User: The target is a DUF1456 family protein from Pasteurellaceae.

Target sequence: MIKLLDFMDNNDTFQHLLYLTGFVKDNERLIKLLEEKGFSVTKANIKSWRRKSGKPNSRPVPSRILYALFELLFAQKNQNPDFFEYPKETKNSEQ

Starting nanobody, numbered sequentially along the chain: EVQLVESGGGLVQAGGSLRLSCVASGIRVDEFEMAWYRQPPGNERDWVATIFDDDLDYADSVKGRFTVSRDNAKNTLYLQMNSLEPEDTATYYCWDRLFNIWGQGTLVTVSS

Predicted complex (target, then binder):
Amino acid sequence: MIKLLDFMDNNDTFQHLLYLTGFVKDNERLIKLLEEKGFSVTKANIKSWRRKSGKPNSRPVPSRILYALFELLFAQKNQNPDFFEYPKETKNSEQ
Amino acid sequence: EVQLVESGGGLVQAGGSLRLSCVASGIRVDEFEMAWYRQPPGNERDWVATIFDDDLDYADSVKGRFTVSRDNAKNTLYLQMNSLEPEDTATYYCWDRLFNIWGQGTLVTVSS
């Protein structure tokens, strides 16, 4: 059953930011960049934040981590305005 | 563009087995959470199984009979269905959490 709870939450947003920044394939680089910003982040943290809310071992991603990822995305976009493009919706998409 | 295409459905007698495939394009099956759902005739879509990294979750009604797996080289998600029962009759859908994209579905009919 699809409900209003299927709207994006922080963990869904985190997954989208990982996709847009390219960090989904390189968690070690993400951890290093976050450490440079003053965050102590482990691979276990990242896995827990990638997990859908309500599932075992899911933890909500802190908002400050989302802001840091958004800053990294913005820096990339400022250097290359064509850096990312959102996927187009298709007719097969359902909520 | 992200696309999911299911196949492998068909008519099978109770107690039989089928393996469904979901070929993905535009995303990698091994990077983000994916799932199988099913929609019995005249009913709502029900969750069947989820795969996320090495974590596998199953609905109670299929636990022990169904197995989700993937082949990363073929970018394909599988649902192995054993000991099929008439209650398993449904259209089976592959689902991608990242973009909330569904495949077209593949029909499984289990006769008694």
């Amino acid at each position: 059953m699809i409900k209003l709870l299927d709207f994006m939450d922080n963990n869904d947003t985190f997954q989208h930011l990982l996709y847009l920044t390219g960090f989904v394939k390189d968690n070690e680089r993400l951890i290093k960049l976050l450490e440079e910003k003053g965050f102590s982040v482990t691979k276990a943290n990242i896995k827990s934040w990638r997990r859908k809310s309500g599932k075992p071992n899911s933890r909500p991603v802190p908002s400050r981590i989302l802001y840091a990822l958004f800053e990294l995305l913005f820096a990339q976009k400022n250097q290359n305005p064509d850096f990312f493009e959102y996927p187009k919706e298709t007719k097969n998409s359902e909520q | 563009e992200v696309q999911l295409v299911e196949s492998g459905g068909g008519l099978v007698q109770a107690g039989g087995s089928l393996r469904l495939s979901c070929v993905a394009s535009g995303i990698r099956v091994d990077e983000f959470e994916m799932a199988w759902y099913r929609q019995p005739p005249g009913n709502e879509r029900d969750w069947v199984a989820t795969i996320f990294d090495d974590d596998l979750d199953y609905a109670d009604s299929v636990k022990g009979r169904f197995t989700v797996s993937r082949d990363n080289a073929k970018n394909t998600l599988y649902l192995q269905m054993n000991s099929l029962e008439p209650e398993d009759t449904a259209t089976y859908y592959c689902w991608d959490r990242l973009f909330n994209i569904w495949g077209q579905g593949t029909l499984v009919t289990v006769s008694s």

Expert: All structures and outcomes here come from computational predictions of the binding interface, not from measurements.

User: Judge the nanobody's F32→T variant: does predicted binding to the target drop?

Expert: No, it holds about steady. This CDR1 mutation trades an aromatic ring for a small polar side chain, but neither version has a dependable pose, so there are no contacts to compare. The starting design remains the reference.

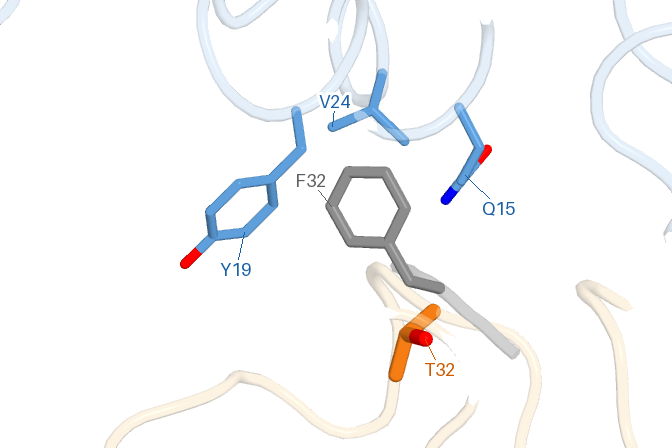
F32→T with target Q15, Y19 and V24, showing the old side chain in gray, the new one in orange and target residues in blue. Here and below, any dashes link polar atoms that lie close in one sampled model; a bond that most other predictions lack is treated as absent in the text.

User: Does F52→W + N100→S improve predicted binding?

Expert: No, it makes it worse. The pair enlarges a ring in CDR2 and shortens a polar side chain in CDR3. The binder's placement stays uncertain, and neither mutation can be singled out as the cause.

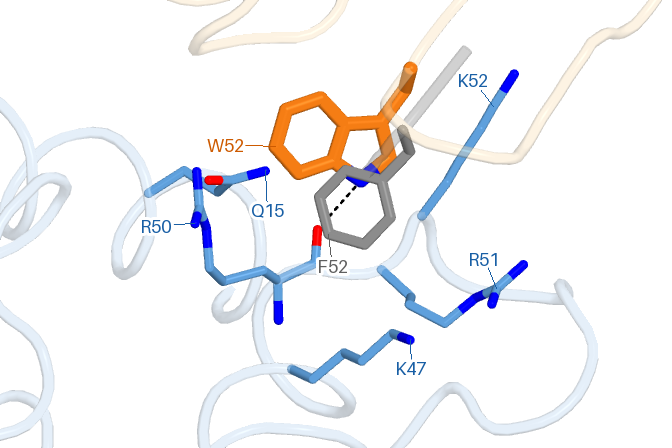
F52→W with target Q15, K47, R50, R51 and K52.

User: What is the expected affinity change for R97→K?

Expert: A decrease. Lysine keeps the positive charge at this CDR3 position while giving up arginine's flat, hydrogen-bonding tip. Without a trustworthy pose, the reason for the loss is unclear.

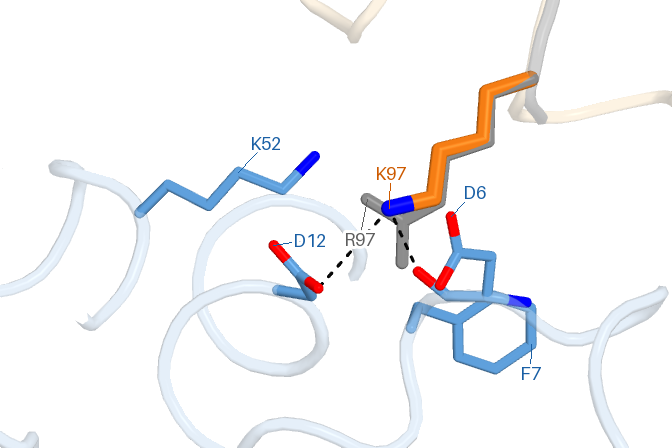
R97→K with target D6, F7, D12 and K52, the old binder laid onto the new pose.

User: Could D55→N cost the binder some of its modelled grip?

Expert: Yes, the predicted grip loosens. Asparagine removes a negative charge from CDR2 with little change in shape. The charge may matter, but neither version docks clearly enough to show a partner for it.

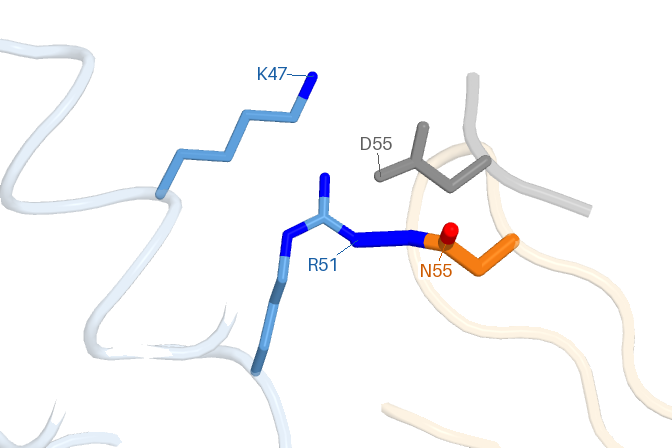
D55→N with target K47 and R51.

User: Judge F52→E + R97→W: does computed binding drop?

Expert: Yes, it drops. CDR2 exchanges a ring for an acid, while CDR3 exchanges a positive charge for a ring. The pose is still unresolved, and the two effects cannot be separated.

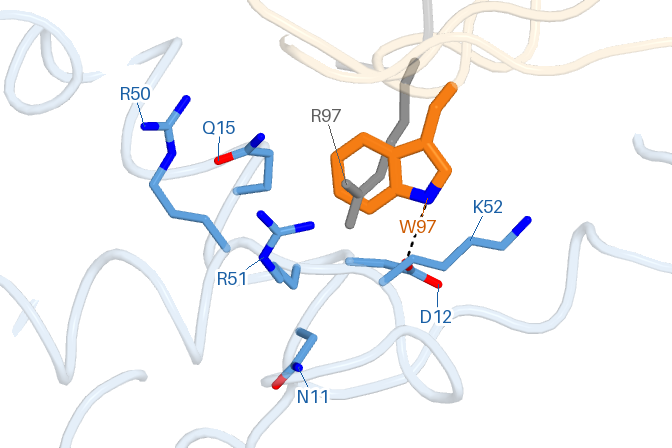
R97→W with target N11, D12, Q15, R50, R51 and K52.

User: Does F52→L improve predicted binding?

Expert: Yes. The binder now takes up a well-defined position, with its L52 resting against target R50 and R51. Arginine has a hydrocarbon stem that can support a nonpolar neighbor. Leucine plausibly fits those stems better than bulky phenylalanine or tryptophan, or charged glutamate, though the last two come only in paired mutations. This variant becomes the reference.

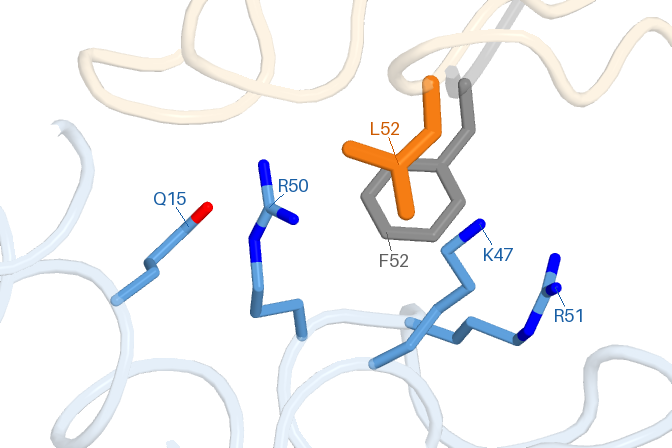
F52→L with target Q15, K47, R50 and R51.

User: What affinity change is expected for R97→W on this reference?

Expert: An increase. Binder R97 makes a salt bridge with target D12, hydrogen-bonds to the R50 backbone and lies against Q15 and K52, which puts its charge beside that positive lysine. W97 spreads across target N11, D12, Q15, R50, R51 and K52, hydrogen-bonding to D12 and, through its own backbone, to Q15. Binder W95 also comes to rest on target K52.

Relief from repulsion and the added packing probably outweigh the lost salt bridge. The earlier setback with this mutation therefore seems tied to having glutamate at binder position 52. W97 is carried forward.

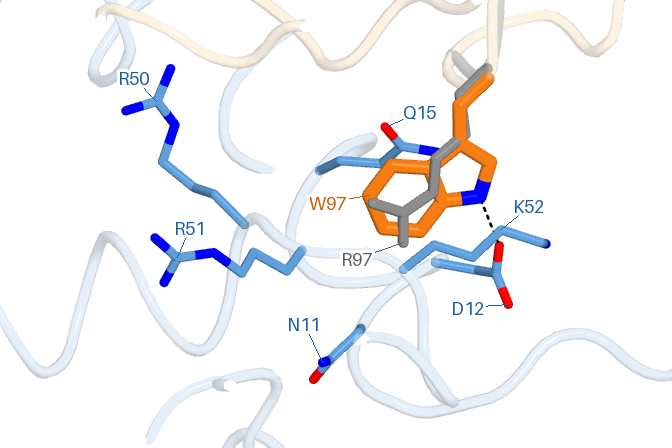
R97→W with target N11, D12, Q15, R50, R51 and K52.

User: Could E31→Y cost some of the predicted grip?

Expert: Yes, it loosens. In CDR1, both residues sit against target V24 and K25 and use their backbone to hydrogen-bond to R50. Binder D30 even gains a backbone hydrogen bond to target K25. These contacts do not explain the decline, although an acid may suit the nearby lysine better. E31 stays.

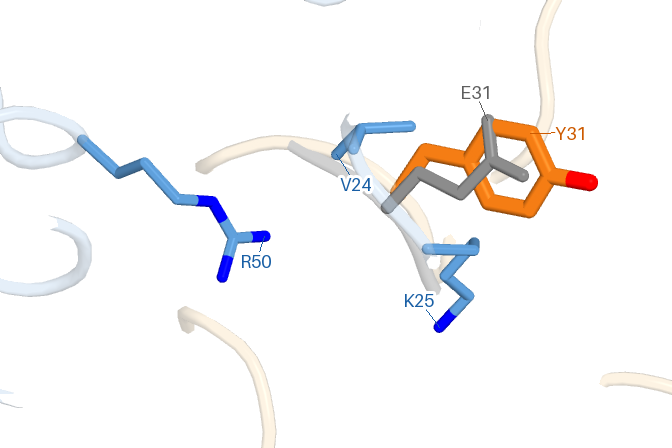
E31→Y with target V24, K25 and R50.

User: Judge D55→E: does modelled binding drop?

Expert: Yes, it drops. Binder D55 leans on target K47 and forms salt bridges with K47 and R51, and glutamate does the same. A longer, more flexible side chain may cost more to hold in place, but the contacts themselves offer no explanation. D55 stays.

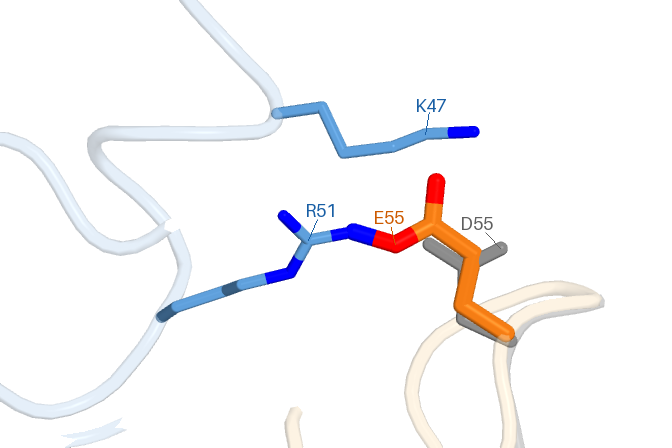
D55→E with target K47 and R51.

User: Does G26→I + D57→Y improve computed binding?

Expert: Yes. Neither original residue has a lasting contact with the target. In CDR1, I26 only grazes target Y19, while in CDR2, Y57 lies against target R51 and hydrogen-bonds to target N57. Tyrosine suits such a site, offering a ring for the arginine and a hydroxyl for polar partners.

Target R51 also gains packing from binder L52 and E33, and its salt bridge shifts from binder D55 to E33. The contacts suggest a larger role for Y57, but this step cannot divide the credit. Both mutations enter the reference.

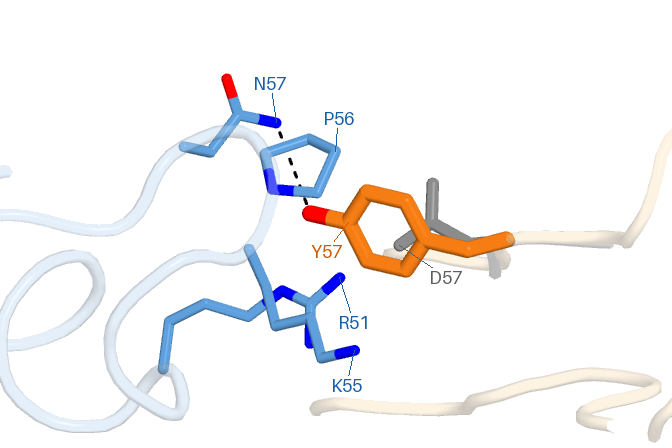
D57→Y with target R51, K55, P56 and N57.

User: What is the expected affinity change for F99→Y?

Expert: A large decrease. Binder F99, in CDR3, nestles against target Y19, and with tyrosine there the complex no longer has a reliable pose. The only addition is a hydroxyl, so the site may lack room for it or a partner to satisfy it. F99 stays.

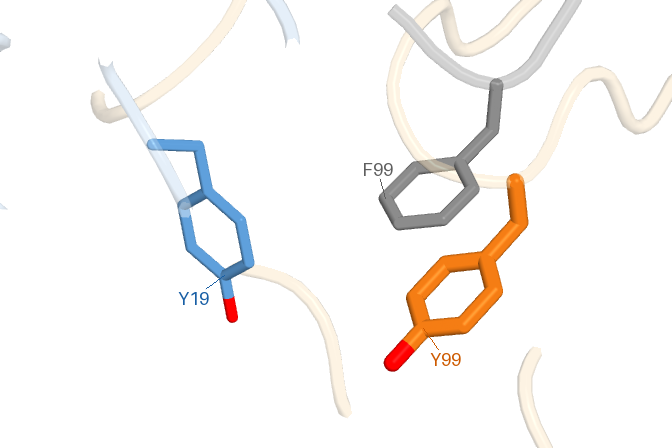
F99→Y with target Y19.

User: Could W95→Y cost the binder some modelled grip?

Expert: No, the predicted grip stays much as before. Binder W95, at the base of CDR3, presses on target K52, whereas the smaller tyrosine just brushes it. Close packing from this position appears to matter little. The reference keeps W95.

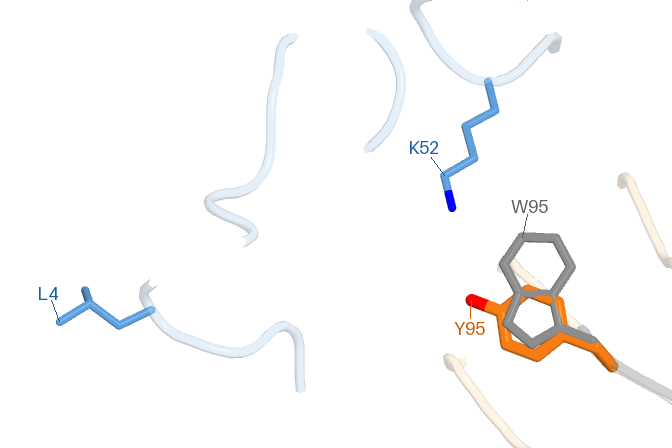
W95→Y with target L4 and K52.

User: Judge Y57→R: does predicted binding drop?

Expert: Yes, sharply. Binder Y57's packing on target R51 and its hydrogen bond to target N57 both disappear. Arginine reaches target P56 but brings a positive charge close to R51. Binder E33 and L52 lose their hold on R51 too, and its salt bridge returns to binder D55. Repulsion and the missing ring likely unsettle the whole cluster, so Y57 stays.

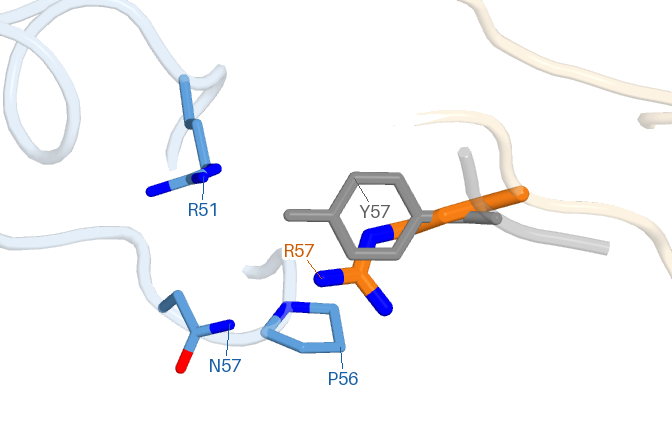
Y57→R with target R51, P56 and N57.

User: Does F32→E + L98→Q improve computed binding?

Expert: No, it makes it far worse. In the reference, binder F32 covers target Q15, L18, Y19 and V24. Binder L98, in CDR3, fits against target Q15, H16 and Y19, with its backbone hydrogen-bonded to H16. With both made polar, the binder finds no convincing placement. This largely nonpolar patch probably needs hydrophobic cover, though each mutation's share is unknown. Neither is kept.

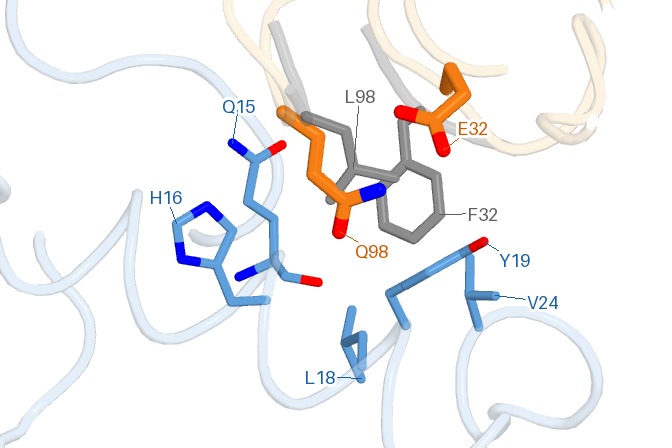
F32→E + L98→Q with target Q15, H16, L18, Y19 and V24, the variant laid onto the earlier design's pose.

User: What affinity change is expected for F32→L?

Expert: A large decrease. Leucine is still hydrophobic, yet the defined pose is lost. The broad, flat ring of binder F32 seems necessary to span target Q15, L18, Y19 and V24. Threonine's earlier neutrality is compatible with this, since the starting design has no settled interface to lose. F32 stays.

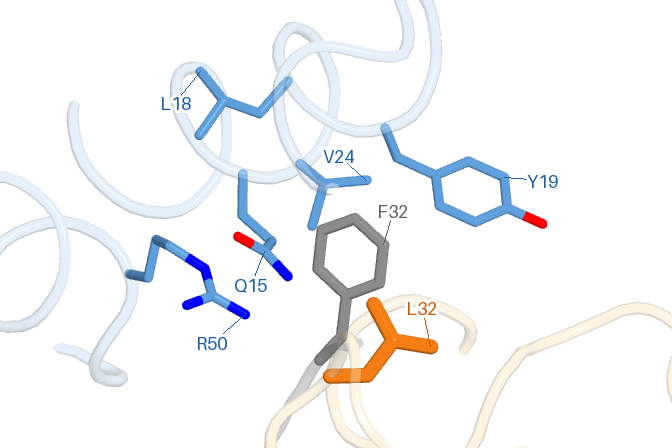
F32→L with target Q15, L18, Y19, V24 and R50.

User: Could T50→D + D55→W cost some of the predicted grip?

Expert: No, it stays about the same. In CDR2, binder T50 only skims target R51, while D50 forms salt bridges with target R51 and K55. Binder W55 gives up aspartate's salt bridge to target K47 and lies along K47, S48, R51 and N57. Binder D54 takes over the bridge to K47. Gains and costs may cancel, and the reference is unchanged.

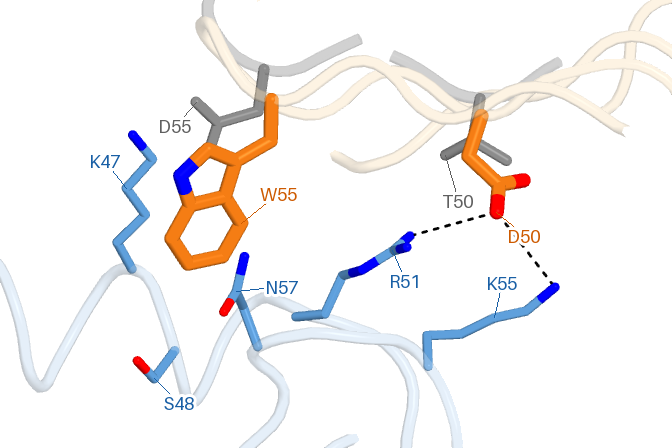
T50→D + D55→W with target K47, S48, R51, K55 and N57.

User: Judge W97→Y: does modelled binding drop?

Expert: No, it climbs. Binder Y97 keeps the packing on target D12, Q15 and K52 and the hydrogen bond to D12, and adds one to the D12 backbone. It gives up tryptophan's contacts with N11, R50 and R51 and the backbone bond to Q15. Better-placed hydrogen bonding may be worth more here than broad coverage, and tyrosine still avoids the charge that arginine or lysine would bring near target K52. This becomes the reference.

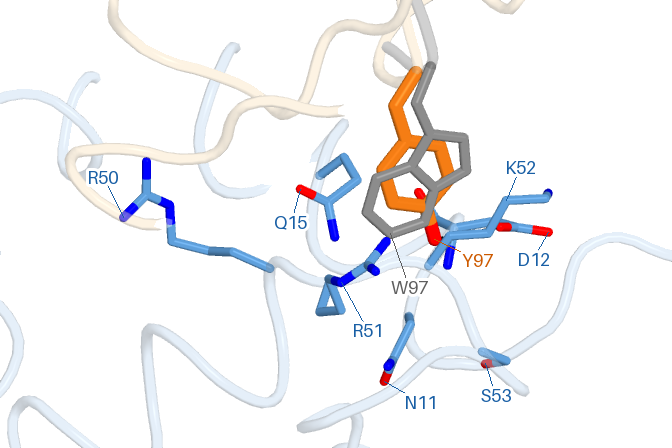
W97→Y with target N11, D12, Q15, R50, R51, K52 and S53.

User: Does E31→D improve predicted binding?

Expert: No, it makes it much worse. Binder E31 now has a salt bridge to target K25, besides lying against V24 and K25 and hydrogen-bonding through its backbone to R50. With aspartate, the pose becomes uncertain. The charge is the same, so the shorter side chain may lack the necessary reach. That fits tyrosine's milder loss, as it keeps the packing without the charge. E31 stays.

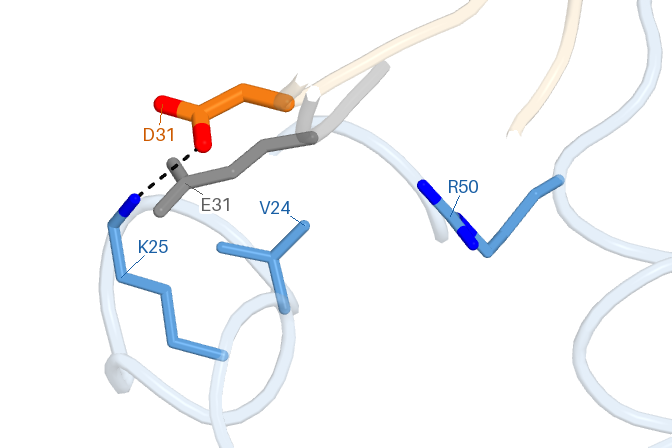
E31→D with target V24, K25 and R50.

User: Which design comes out best, and what does this target want from a binder?

Expert: The best carries G26→I + F52→L + D57→Y + R97→Y. It has a confidently modelled interface and is predicted to bind far better than the starting design.

Final sequence: EVQLVESGGGLVQAGGSLRLSCVASIIRVDEFEMAWYRQPPGNERDWVATILDDDLYYADSVKGRFTVSRDNAKNTLYLQMNSLEPEDTATYYCWDYLFNIWGQGTLVTVSS

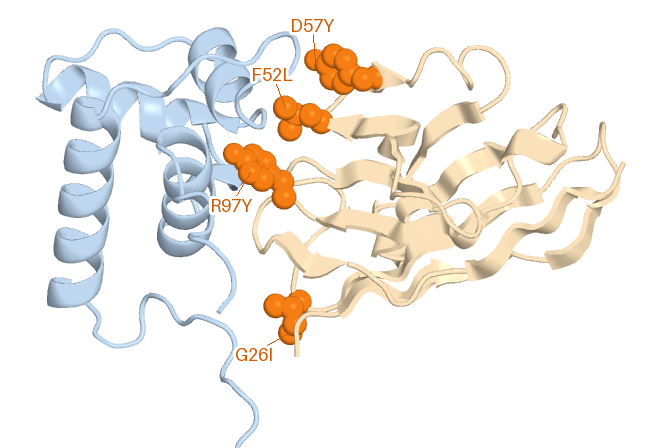
The final complex, with the target in pale blue, the binder in pale orange and side chains that differ from the start as orange spheres.

The predictions favor hydrophobic cover over target Q15, H16, L18, Y19 and V24, supplied by binder F32, L98 and F99. Both phenylalanines are sensitive even to conservative replacement, while the case for L98 rests on its contacts and a paired mutation.

Around target K47, R50, R51 and K52, they favor acids alongside uncharged packing. Binder E33 pairs with target R51, D53 with R50 and D55 with K47, while compact L52 and aromatic Y57 rest on the arginines. At binder position 97, tyrosine does best, hydrogen-bonding to target D12 beside K52. At position 31, glutamate's length and charge suit target K25. Position 95 tolerates a smaller ring, and the contribution of I26 remains uncertain.

The predictions argue against positive charges at binder positions 57 and 97, a smaller or polar residue at 32, a hydroxyl on the ring at 99, and swapping one acid for the other at 31 or 55.